The binder covered a surface of strands and loops, edged by a helix, on a TAR DNA-binding protein 43 N-terminal domain-containing protein from Rhabditidae. All structures and binding effects came from computation, not measurement.

Target sequence: MVQGIRIKMMEKDIELDSPDNMLAKNSVKSALLLPDDAVVSLSYKVDDRQKFCRMNETGTTFFLPDGWRDLQFFVDSVRAPS

Starting binder, the first parent sequence: MSEERRRLLERLAEYLIKRAERFRENGIDDAEVIIIFLIEFFERMSVDSQRRVLRIFESGDDEEQAQFFINIARQYMGQ

Predicted structure:
Amino acid sequence: MVQGIRIKMMEKDIELDSPDNMLAKNSVKSALLLPDDAVVSLSYKVDDRQKFCRMNETGTTFFLPDGWRDLQFFVDSVRAPS
Amino acid sequence: MSEERRRLLERLAEYLIKRAERFRENGIDDAEVIIIFLIEFFERMSVDSQRRVLRIFESGDDEEQAQFFINIARQYMGQ
């Protein structure tokens, strides 16, 4: 089976499928059981440099880098301010 | 407020100011309002998350340093 997107948040590890180099923020929120109003940051490390995934203009979709199958991703999240 | 948390928040504010012009380049028109919201978001992060973000800023280039704030602002704009 082809390995999916490997994502770590604290001590949780999840794997999601993304056939088109895009990952919906809501898919990350659902898999990690984050609140509906969560703001989510997705990052990864390449050659000891940390990088953030870019998002679309509405902040609903992450764009994955080329070679994402070989990368470990990291999530940080907080609830939106009132 | 601990001295570590205060220092982290001061560093965040400096990075936000330096990166404000990138918001307009990415279609975020009301930068001053967004900066205020981003400060509130950073204040709500745990100290561990604040340390991670600042470590990324210190080890990355200007574009990566600004990208965190742009991503957060876009999520607010999409609310």

## Trial 1

With S49R, E63R and E64R, the predicted interface was far worse than that of the parent sequence, and no reliable pose emerged. Binder Glu63 had formed a salt bridge with target Arg54, and binder Glu64 had rested against target Lys51, so the new positive charges may have been repelled.

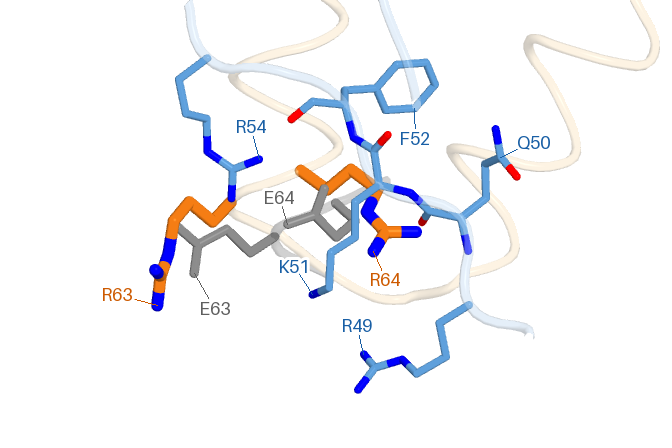
E63R and E64R on the parent pose near target Lys51, Phe52 and Arg54, with old side chains gray, new ones orange and target residues blue. In every panel, a dashed line is a polar contact in that particular model; some don't hold up in repeat predictions, and the text doesn't count them.

## Trial 2

In the model, E64Y and I72Y left the binder far worse at binding, with its position uncertain. Binder Ile72 had packed against target Val39, where a tyrosine ring may have been too bulky.

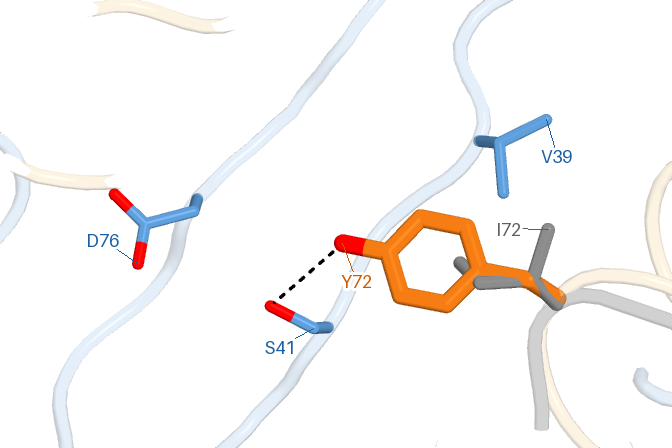
I72Y with target Val39, Ser41 and Asp76.

## Trial 3

R44G and Q75Y pushed predicted binding sharply downward, leaving no dependable pose. Binder Arg44 had touched target Pro81, while binder Gln75 had nestled among target Lys25, Val39, Met55 and Gly59. Tyrosine may have crowded that site, and glycine may have loosened helix 2.

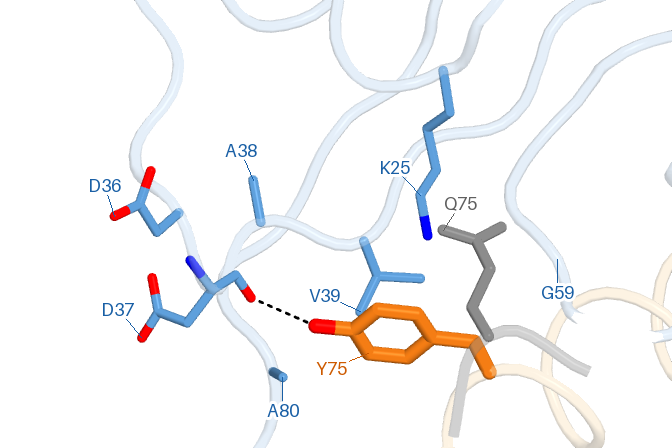
Q75Y with target Lys25, Val39 and Gly59.

## Trial 4

In the F41Y, I56Q, E64P and F68M variant, predicted recognition was poorer and the pose uncertain. Binder Phe41 had covered target Val39 and Val78, and binder Ile56 and Phe68 had met target Phe52. Added polarity may have weakened these contacts, or proline may have distorted helix 4.

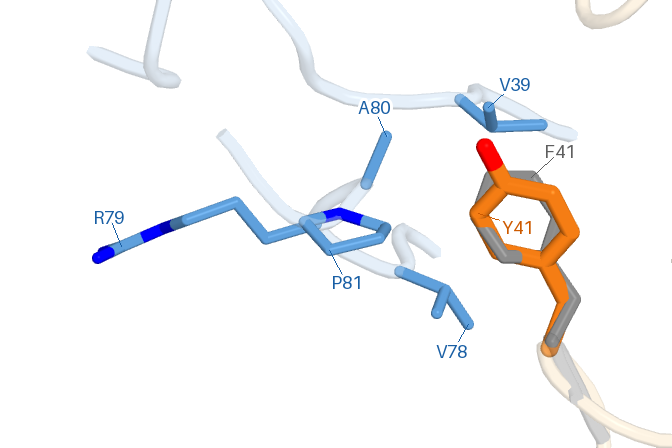
F41Y with target Val39, Val78 and Ala80.

## Trial 5

The predicted interface for S49D, Q67I and R74Y was better, and this variant became the parent sequence. Binder Asp49 reached target Val78. Binder Ile67 gave up a hydrogen bond to target Arg54 but added packing on target Phe52, while binder Tyr74 traded a backbone hydrogen bond to target Met55 for contact with target Asn56. Broader packing plausibly outweighed the lost bonds.

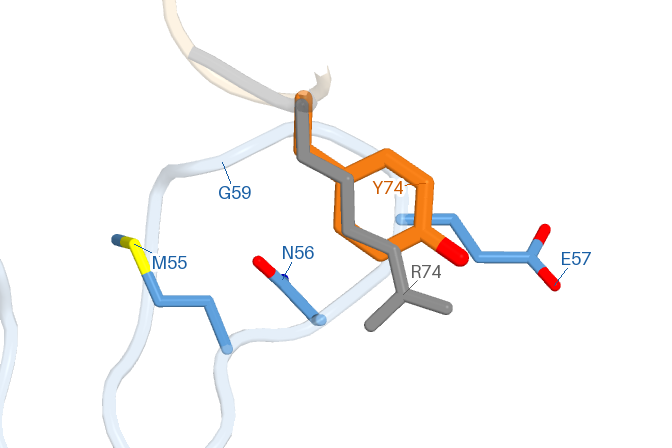
R74Y with target Met55, Asn56 and Glu57.

## Trial 6

I56V and I67A appeared to leave the modelled binder far worse at binding, without a settled pose. Both binder isoleucines had touched target Phe52, so shortening them probably uncovered part of its ring.

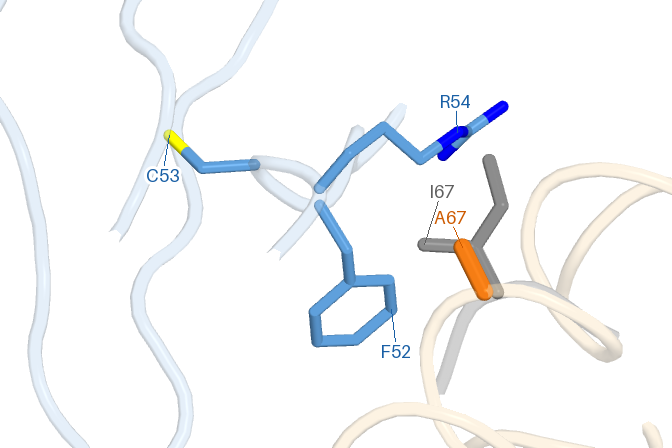
I67A with target Phe52, Cys53 and Arg54.

## Trial 7

R44V, F68Y, N71F and I72K drove predicted binding steeply downward, and no pose could be trusted. Binder Asn71 had hydrogen-bonded to the backbone of target Cys53 and Met55, which a phenylalanine side chain cannot do. Binder Lys72 also put a charge where isoleucine had met target Val39.

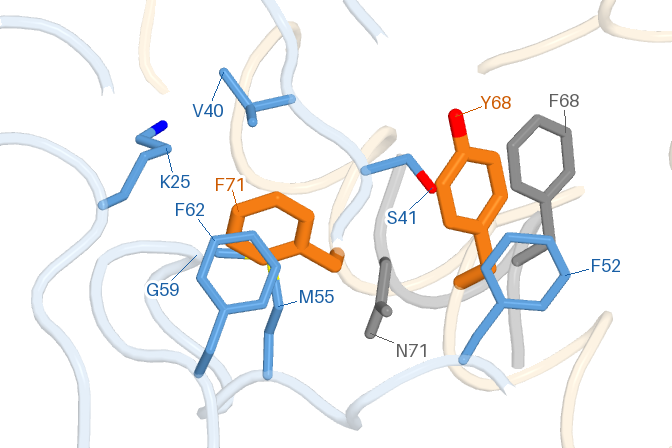
N71F and F68Y on the parent pose near target Ser41, Phe52 and Met55.

## Trial 8

With R44Q, N71M and I72K, predicted recognition was far poorer and the placement again unclear. Methionine, though flexible, also lacked the amide of binder Asn71. The same three positions had changed in trial 7, so their effects could not be separated.

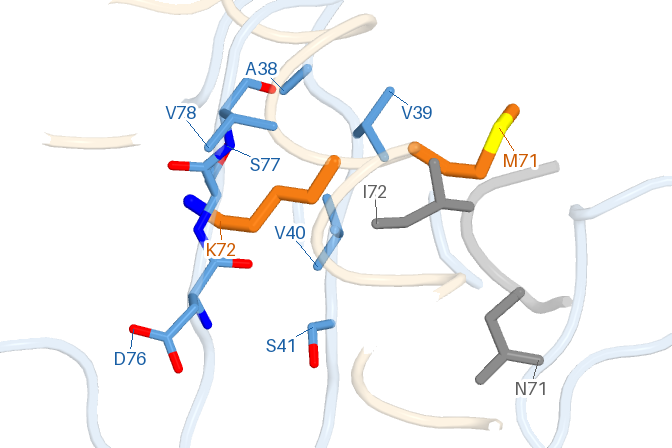
N71M and I72K on the parent pose near target Val39, Val40 and Ser41.

## Trial 9

For M45L, E58D, G60V and G78H, the predicted interface was better, and all four were carried forward. Binder Leu45 kept contact with target Val78 and added Ala80. Where glycines had made no steady contact, binder Val60 reached target Gln50 and Phe52, and binder His78 reached target Thr58. Binder Asp58 stayed off the interface. The wider coverage seemingly offset lost packing on target Pro81.

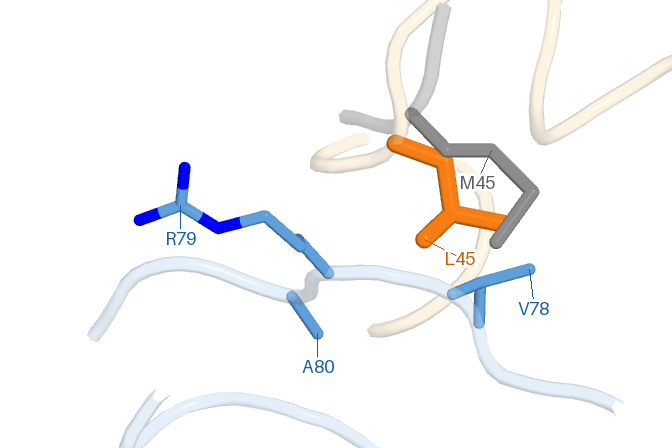
M45L with target Val78, Arg79 and Ala80.

## Trial 10

In the model, N71Y and Q75I left the binder far worse at binding, with no convincing pose. The two binder amides had hydrogen-bonded to the target backbone, Asn71 at Cys53 and Met55, and Gln75 at Val40. Either loss could have been responsible.

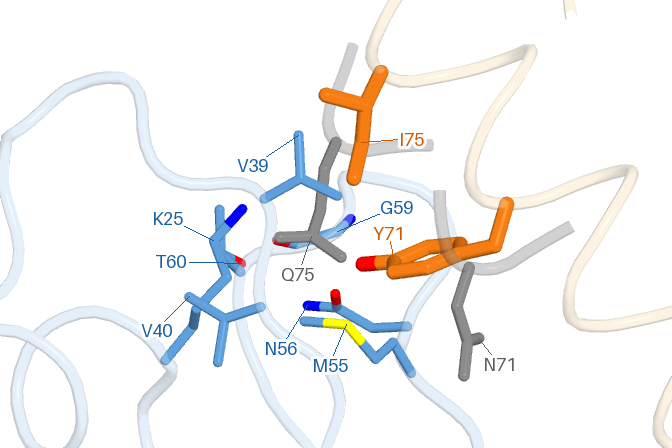
N71Y and Q75I with target Lys25, Val40 and Met55.

## Trial 11

F37A and F68Y moved predicted binding upward, giving a new parent sequence. Binder position 37 had no steady target contact either way, and binder Tyr68 packed on target Ser41 and Phe52 as phenylalanine had. The salt bridge from binder Glu63 to target Arg54 disappeared, so the contacts did not explain the gain. F68Y alone now seemed an unlikely cause of the result in trial 7.

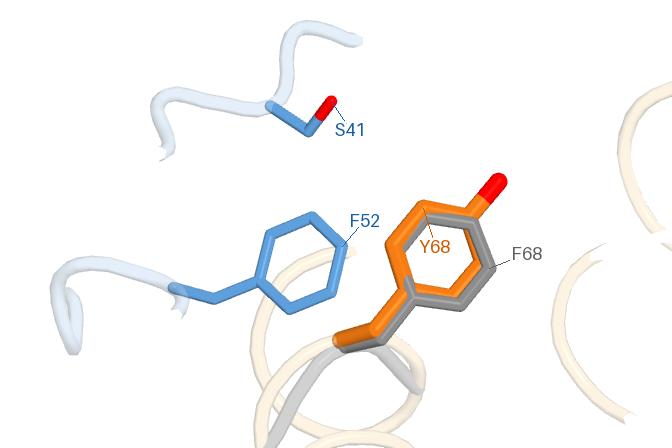
F68Y with target Ser41 and Phe52.

## Trial 12

In the I17V and R22Y variant, predicted recognition was poorer. Neither helix 1 position had steadily touched the target, and binder Tyr22 only grazed target Arg54. Binder His78 lost a hydrogen bond to the target Glu57 backbone, but binder Gln79 gained one to that of target Asp37, leaving the cause unclear.

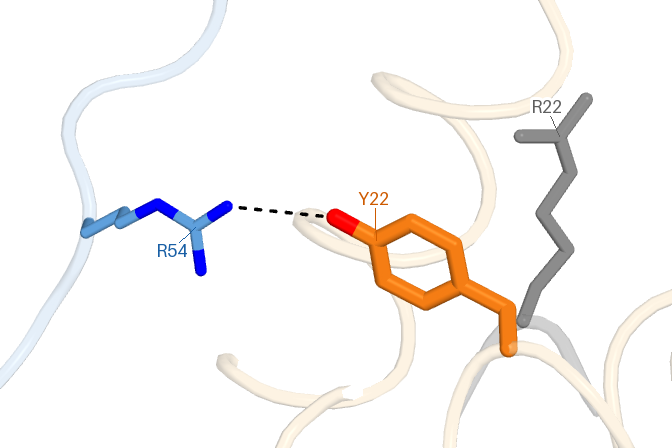
R22Y with target Arg54.

## Trial 13

The predicted interface for I56M and Y74N was about equal to that of the parent sequence, which was retained. Binder Met56 packed on target Phe52, which isoleucine had by then only brushed. Binder Asn74 kept contact with target Glu57 but lost Asn56. These changes may have cancelled.

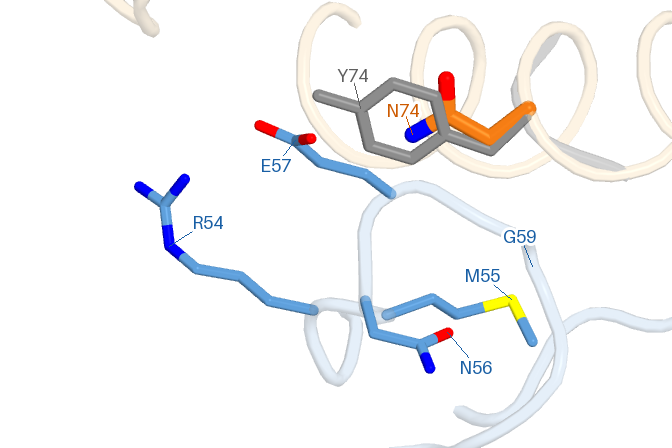
Y74N with target Asn56 and Glu57.

## Trial 14

D49W and I72H appeared to make the modelled binder far worse at binding, and its pose was unresolved. Binder Asp49 had hydrogen-bonded to the target Arg79 backbone. Tryptophan probably disrupted that contact, while histidine brought a polar ring toward target Val39.

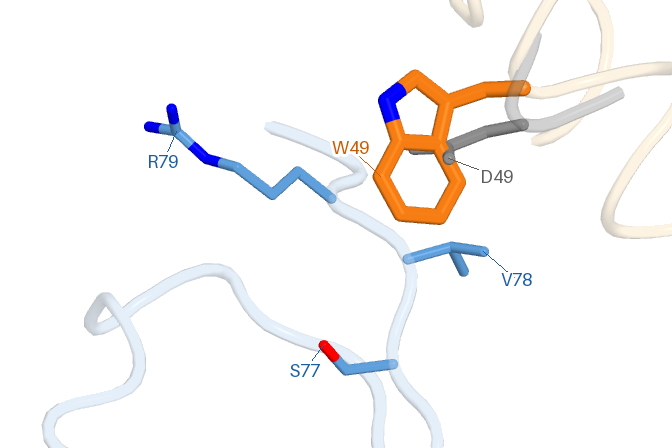
D49W on the parent pose near target Ser77, Val78 and Arg79.

## Trial 15

I72A and Y76L sent predicted binding far downward, without a reliable pose. Binder Tyr76 had only skimmed target Ala80, so lost packing between binder Ile72 and target Val39 seemed the likelier cause.

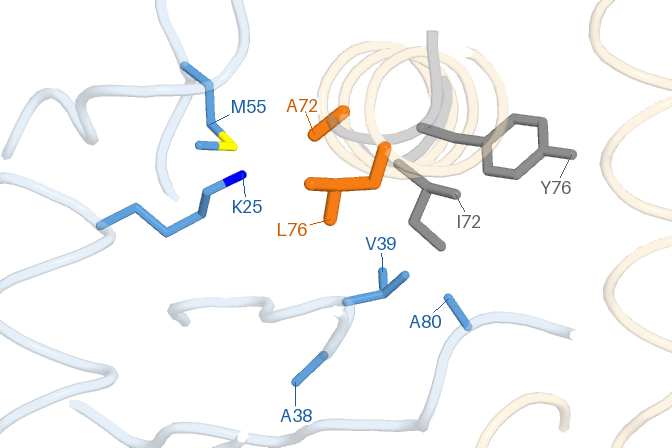
I72A and Y76L with target Val39 and Ala80.

## Trial 16

With D49V and N71W, predicted recognition was far poorer and the pose indeterminate. Neither new side chain was suited to reproducing the hydrogen bonds from binder Asp49 and Asn71 to the target backbone.

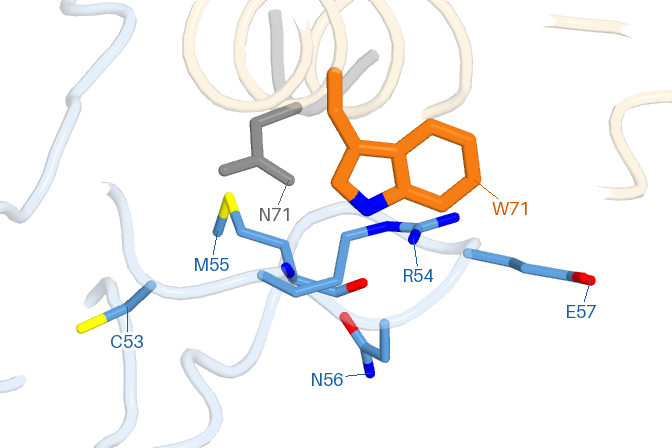
N71W on the parent pose near target Cys53, Arg54 and Met55.

## Trial 17

For A13L, N26E, E40D and E64A, the predicted interface roughly matched that of the parent sequence, which stayed in place. Binder Glu26 added a salt bridge to target Arg54. Binder Ala64 lost a salt bridge to target Lys51 and a backbone hydrogen bond to target Phe52, but still packed on the latter. With binder positions 13 and 40 off the interface, gain and loss may have balanced.

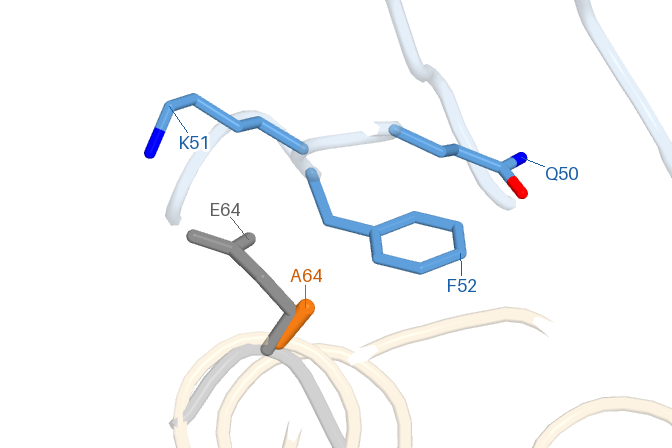
E64A with target Gln50, Lys51 and Phe52.

## Trial 18

In the model, E64A and Q75I left the binder better at binding, and both were kept. Binder Ala64 again retained only its packing on target Phe52. Binder Ile75 lost glutamine's hydrogen bond to target Val40 but still contacted target Lys25, Val39, Met55 and Gly59, a largely nonpolar niche that plausibly suited it. This pointed toward N71Y as the liability in trial 10.

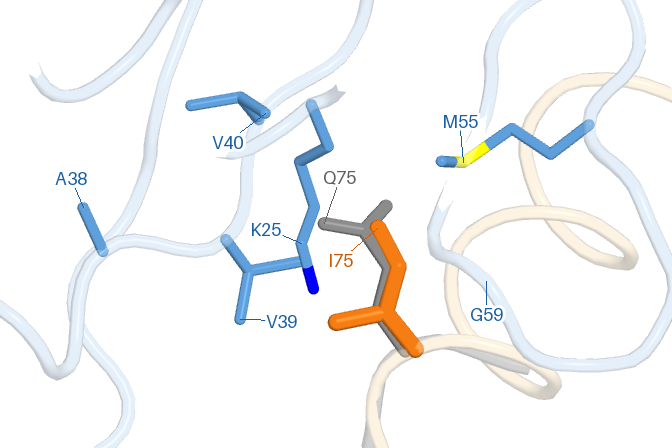
Q75I with target Lys25, Val39, Met55 and Gly59.

## Trial 19

F41E, Y68V, N71A and Y74F pushed predicted binding sharply downward, with no credible pose. Binder Phe41 had covered target Val39, Val78 and Ala80, an unwelcoming patch for glutamate. The variant also removed the binder's Tyr68 ring and Asn71 amide, so Y74F could not be judged separately.

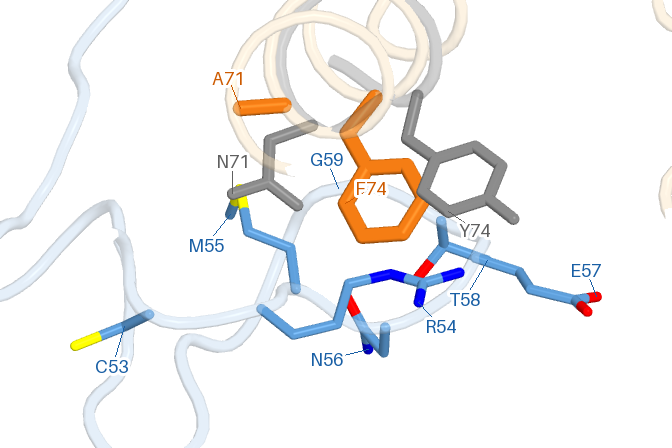
Y74F and N71A on the parent pose near target Cys53, Met55, Asn56 and Glu57.

## The overall best design

The trial 18 variant, combining the replacements from trials 5, 9, 11 and 18, was predicted to bind far better than the starting design, with a confidently modelled interface.

Final sequence: MSEERRRLLERLAEYLIKRAERFRENGIDDAEVIIIALIEFFERLSVDDQRRVLRIFDSVDDEAQAIYFINIAYIYMHQ

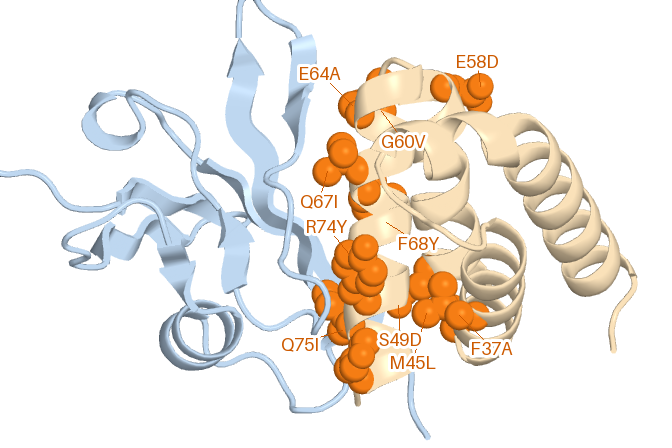
The final complex, with the target pale blue, the binder pale orange and side chains that differ from the start as orange spheres.

## What the predictions favored

Because replacements always came in groups, these preferences were inferred. Binder helix 4 carried much of the interface. The predictions favored a small amide, Asn71, against the backbone of target Cys53 and Met55, and a branched nonpolar Ile72 against target Val39. Every variant altering either fared far worse. Binder Ile75 suited the adjoining niche, while Tyr74 and His78 covered the target loop from Asn56 to Thr58.

Two target patches favored largely nonpolar cover: Phe52, by binder Val60, Ala64, Ile67 and an aromatic ring at 68; and Val78 with Ala80, by binder Phe41 and Leu45. Beside the second, binder Asp49 supplied a hydrogen bond to the target Arg79 backbone.

The predictions argued against adding positive charge near target Lys51 and Arg54, placing charged groups against target Val39, introducing large rings at binder positions 49, 71, 72 or 75, and putting proline in helix 4. Salt bridges from binder positions 63 and 64 appeared dispensable.